Engineer: The target is elongation factor P from Borreliella afzelii: MAVVKSSEIEKGSFLLIKGAPHIVLEREFSKTGRGGAIVRLKLKNLKNKFVIRETLKGADTAEAIEIYEASVQYLYKDKDVLVFMDLETYDQISLDLKENANFQDKVLFLQESEIYSLIMFDNVVIDIKLAPKIAFEVVEVEAAVKGDTVTNAMKNITLNTGLIIKAPLFINVGDKVLVNSETKEYAERIKN

The starting minibinder is: NVEKMRAMLAEVEALANGPEDVATERFMKIANDFVQLTDYLGDKPMADLPPDDDFDDQRDIKSQLRGMAMALRKLLAQQ

A model of the two together, with the target as the first chain:
């Protein structure tokens, strides 16, 4: 959207770098002995999650971009396409997982009719915000294997979205559990 | 797509362990291709990145290429 000077770039800024949206993870400012300034940036690509570094001199510019959040309702998945409805405009937003493989790890955390925030750049979804802990209902549990309890007090459980995680042996079908969306691990049982 | 994963593994290992610098644009293309081919998941670092006080873009690039190689080896071992 806007051209910015190297001095205006801060940690957390969003920049278009080599055709891709990036976030500034770290910013280092240095002065040279001749009055010039150097800005060194550690940048994370918002689409592929890999890191690059860039060095800008005092006269250099970068393209600042607008990243925005859209509040959406998850409607359904049709084959490899997730369909959301924007809660402000009522437009549908489609996310094709074949073209956006980086979202595969989030698919089973999404529950139909629930509300999420999408991180957007130029009408393209670049991220789906998940709460740090997400509630699920347990629909299947694995029978405990005799002899495993000494070194592994966990069993596989299947959640209402099809997500399979390890959980303590006391978890039963019909229980509600919190799952850490970042680590994908059982966090706690929800008490009634 | 075992054949494509083996070809990428060979390329990535050659670049990571070779003496020549890898251009940022080439690294970005490889990174995009890697995600498309492997369905790379999550924000986990591909390899330990150096501390920020040791600013060296080639070390970061090569560390991430090594991380890609590790991921490709795991996927190929599952075949």

Analyst: Every structure and effect here comes from a computed prediction of the interface, not a measurement.

Engineer: What comes of changing the binder's L to T at position 41, in a loop, and D to E at position 57, in helix 3?

Analyst: This mutant ranks far higher and becomes the current lead. L41 only grazes target D105 and K184, and the smaller, polar threonine is similarly peripheral, near target K49, N102 and D105. The longer E57 rests against target R53, which D57 hardly reaches. Either change could be responsible.

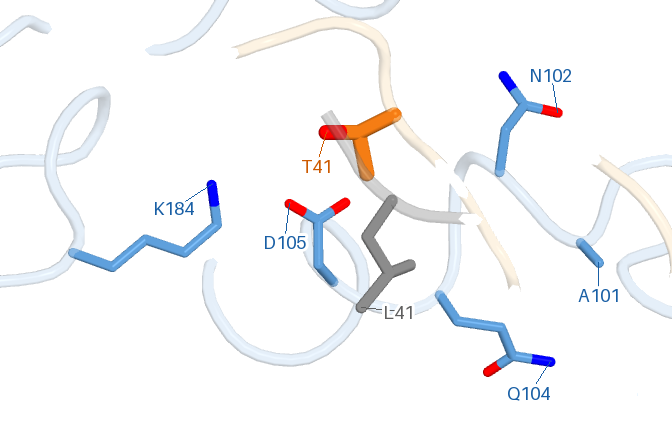
L to T at binder position 41, with the old side chain gray, the new one orange, and target A101, N102, Q104, D105 and K184 blue. Only one of the repeated predictions is pictured each time, with dashes for its possible hydrogen bonds; the text follows the consensus of the predictions, so the two can differ.

Engineer: How about M to Y at position 28, in helix 2, with loop changes D to E at 43 and F to W at 55?

Analyst: It ranks lower, so the lead stays. M28 lies against target K18 and I52, while tyrosine leaves K18 and hydrogen-bonds to target H22. Binder T24, E25 and F27 lose contacts, suggesting that the helix shifts. E43 approaches the like-charged target E182, and W55 trades target R40 for E54. No single change can be blamed.

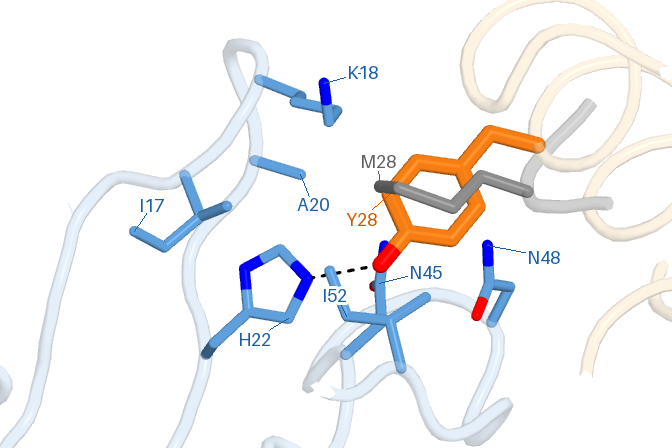
M to Y at position 28, with target I17, K18, A20, H22, N45, N48 and I52.

Engineer: And D to G at position 60, in helix 3?

Analyst: That is predicted to be very damaging, and the lead keeps D60. The aspartate forms a salt bridge with target R53, whereas the mutant cannot be placed reliably on the target. Glycine removes the charge and can loosen a helix, which may matter in this particular sequence.

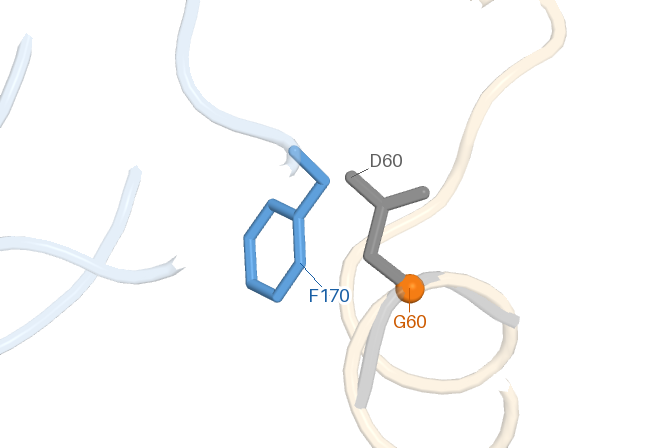
D to G at position 60, with the earlier binder overlaid on the mutant's pose and target F170 drawn.

Engineer: What about A to I at position 31, in helix 2?

Analyst: The mutant is expected to be a much weaker binder and is dropped. A31 sits against target F50, and with isoleucine the binding arrangement becomes uncertain. There is probably too little room for a branched side chain.

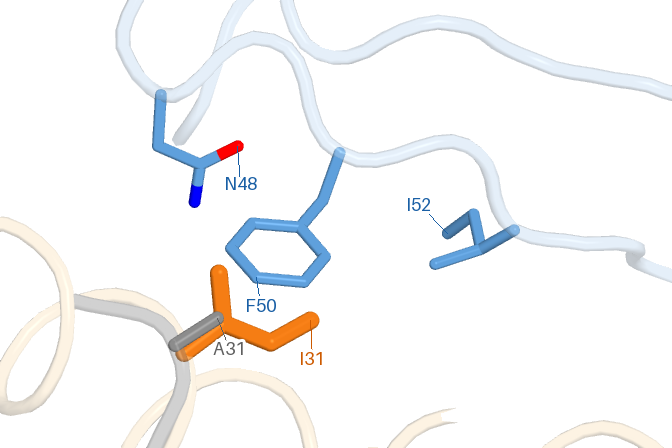
A to I at position 31, beside target N48, F50 and I52.

Engineer: What does E to A at position 57 do?

Analyst: It is predicted to be tolerated, ranking about level, and the lead retains E57. Alanine still touches target R53. Elsewhere, binder D52 gains a salt bridge to target K42, and binder V35 loses target N102. The charge at 57 seems dispensable, so the earlier gain may owe more to T41 or to removing aspartate.

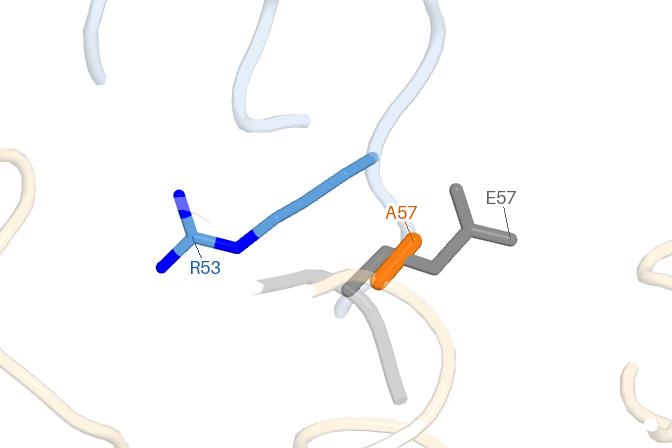
E to A at position 57, beside target R53.

Engineer: Take Q to K at position 36, in helix 2, with loop changes D to N at 48 and F to M at 55.

Analyst: That combination ranks far lower and is set aside. In the lead, Q36 hydrogen-bonds to the backbone of target K98, F55 leans on target R40 and R53, and D48 has no consistent partner. The mutant's placement is too doubtful to show which change matters.

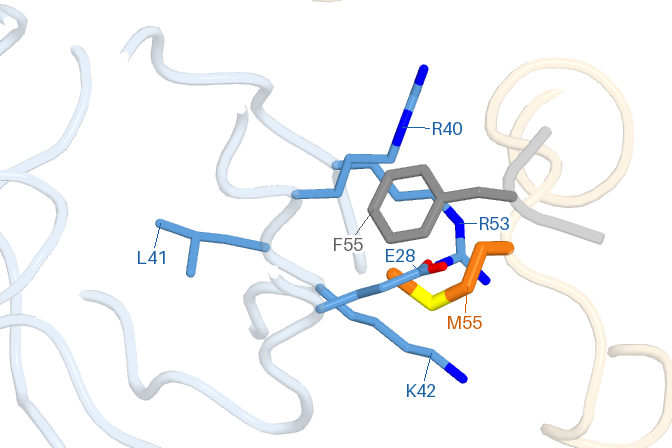
F to M at position 55, with target E28, R40, L41, K42 and R53.

Engineer: How about F to G at position 27, in helix 2, plus M to F at 46 and D to K at 56, in the loop?

Analyst: A much weaker binder is expected, so none is kept. Binder F27 and M46 both contact target F50, with F27 also covering target I52, while D56 brushes target R53. No dependable complex emerges. Stripping a ring from the hydrophobic patch could hurt, as could crowding it or putting lysine near arginine.

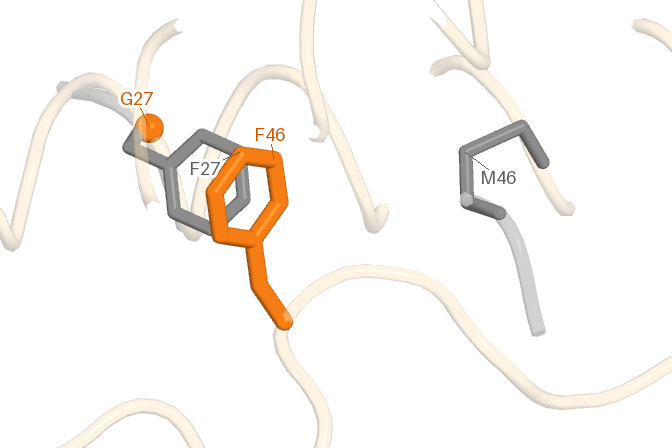
F to G at position 27 and M to F at 46, with the earlier binder overlaid on the mutant's pose.

Engineer: And N to Y at position 32, in helix 2, with D to Y at 60?

Analyst: The pair is predicted to be severely damaging, leaving the lead unchanged. N32 hydrogen-bonds to target N48, and D60 pairs with target R53. Bulky rings may fit poorly in place of these short polar groups, though the mutant's own contacts are unresolved.

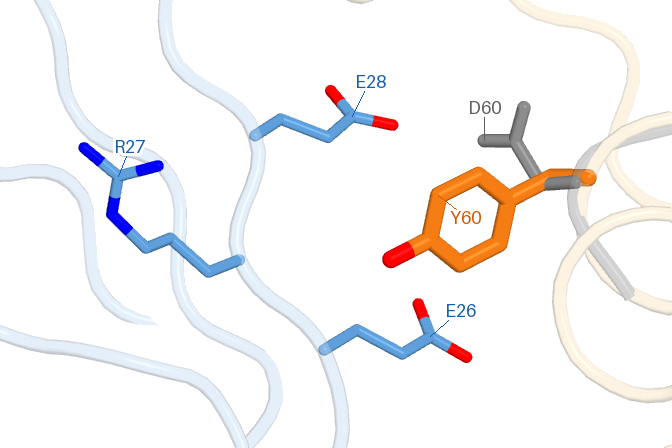
D to Y at position 60, with the earlier binder overlaid on the mutant's pose and target E26, R27 and E28 drawn.

Engineer: What happens with F to W at position 55 alone?

Analyst: It ranks slightly higher and becomes the current lead. Phenylalanine meets target R40 and R53, while tryptophan keeps only R40. A broader ring may suit that arginine, but the contacts don't clearly explain the gain. The earlier setback involving W55 probably depends on its accompanying changes.

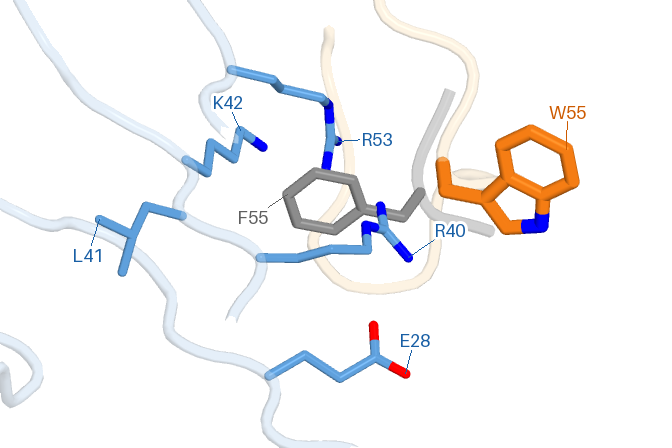
F to W at position 55, with target E28, R40, L41, K42 and R53.

Engineer: What about N to Y at position 32 with E to W at 57?

Analyst: This mutant ranks far lower and is discarded. It replaces the hydrogen-bond partner of target N48 and puts a large ring where glutamate meets target R53, yielding no trustworthy arrangement. Both mutants carrying Y32 fare badly, which casts suspicion on it without isolating it.

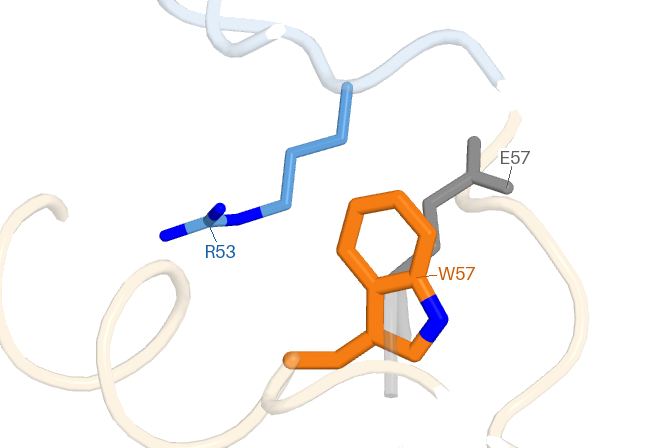
E to W at position 57, beside target R53.

Engineer: And W to I at position 55?

Analyst: The ranking is essentially unchanged, so W55 stays. Isoleucine keeps target R40 and adds R53. Binder D43 and D52 gain salt bridges to target K184 and R53 respectively, while binder Q36 loses target E99. An aromatic ring appears optional here, perhaps because isoleucine can also lie along the arginines' hydrocarbon stems.

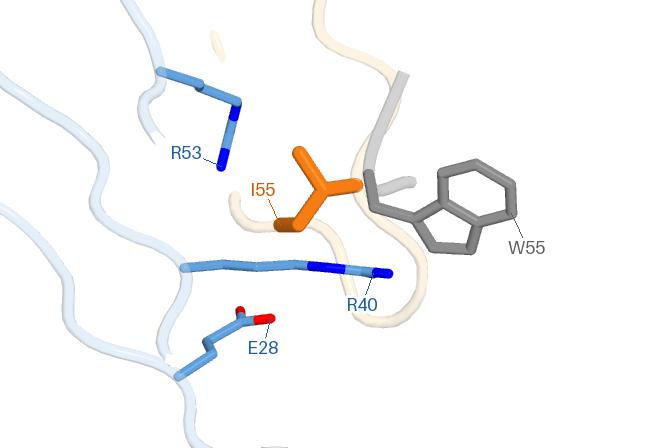
W to I at position 55, with target E28, R40 and R53.

Engineer: Take N to S at position 32, with D to W at both 39 and 54, in the loop.

Analyst: Together they are predicted to be highly damaging and are not carried forward. In the lead, N32 bonds to target N48, D39 contacts target A101 and Q104, and D54 skims target R53. The mutant has no reliable placement. Serine may be too short or the tryptophans too bulky, but their effects can't be separated.

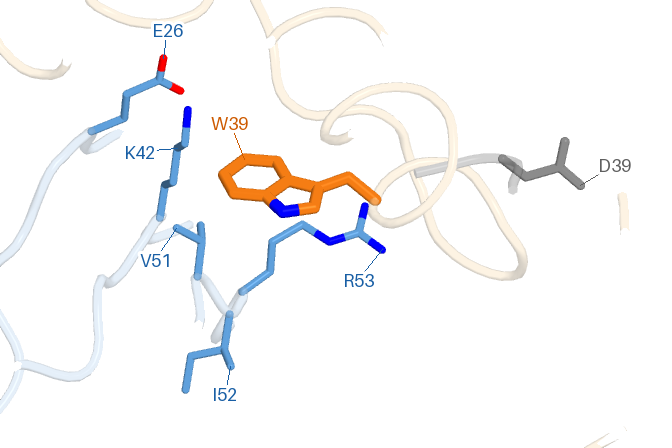
D to W at position 39, with the earlier binder overlaid on the mutant's pose and target E26, K42, V51, I52 and R53 drawn.

Engineer: How about D to G at position 39, W to F at 55 and D to G at 60?

Analyst: This is expected to be a stronger binder and becomes the current lead. G39 has only glancing contact with target A101 and N102, and G60 gives up the salt bridge to target R53. However, binder D52 now pairs with that arginine and makes a backbone hydrogen bond with target K42. F55 spreads beyond target R40 to E26, R27, E28, L41 and K42, and binder Q36 bonds to the backbone of target N100.

The glycines may let the loop settle differently against the target's strands. Since G60 alone ranks far lower in an earlier lead, its effect seems to depend on context, and the credit belongs to the combination.

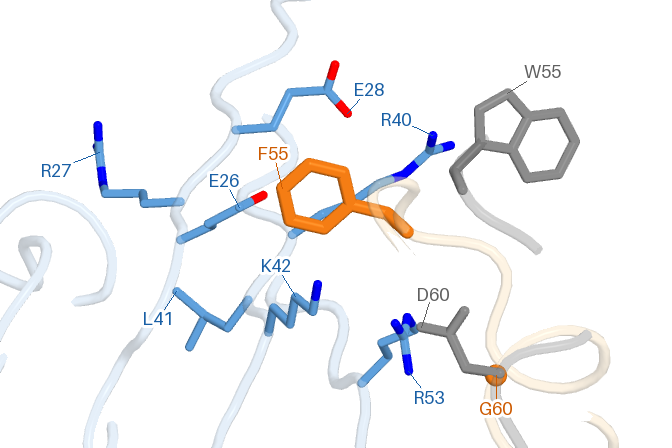
W to F at position 55 and D to G at 60, with target E26, R27, E28, R40, L41, K42 and R53.

Engineer: What does A to T at position 31 do?

Analyst: It ranks far lower, so A31 remains. Alanine's contact with target F50 gives way to an uncertain complex. Threonine, like isoleucine, branches next to the backbone and favors helices less than alanine, so both results suggest a tight site on helix 2.

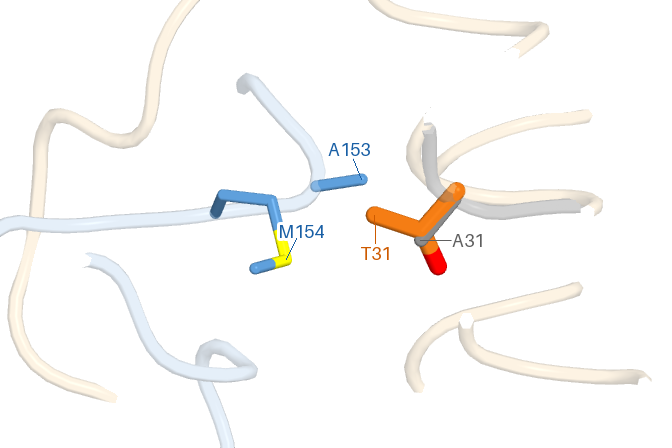
A to T at position 31, with the earlier binder overlaid on the mutant's pose and target A153 and M154 drawn.

Engineer: Which design is best overall?

Analyst: The current lead, which ranks far higher than the start and has a confidently predicted interface. It carries D to G at position 39, L to T at 41, D to E at 57 and D to G at 60: NVEKMRAMLAEVEALANGPEDVATERFMKIANDFVQLTGYTGDKPMADLPPDDDFDEQRGIKSQLRGMAMALRKLLAQQ

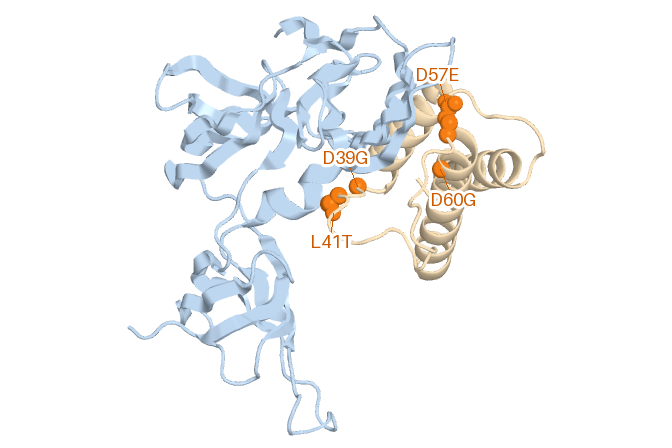
The whole final complex, with the target pale blue, the binder pale orange and side chains that differ from the start as orange spheres.

Engineer: What does this target want from a binder?

Analyst: The predictions favor hydrophobic cover over target F50 and I52, supplied by binder F27, M28, F34, Y40, M46 and M68, with a small alanine at 31. Around that patch, the binder's amides N32, Q36 and Q64 hydrogen-bond to target N48 and the target backbone. Target R53 appears to want an acidic partner, which binder position 52 or 60 can provide. Binder position 55 accepts phenylalanine, tryptophan or isoleucine against target R40, and T41 does well alongside glutamate or alanine at 57.

The predictions argue against branched side chains at 31 and against glycine at 60 on its own. Replacing binder F27, M28 or N32 also looks risky, though that evidence comes only from combined changes.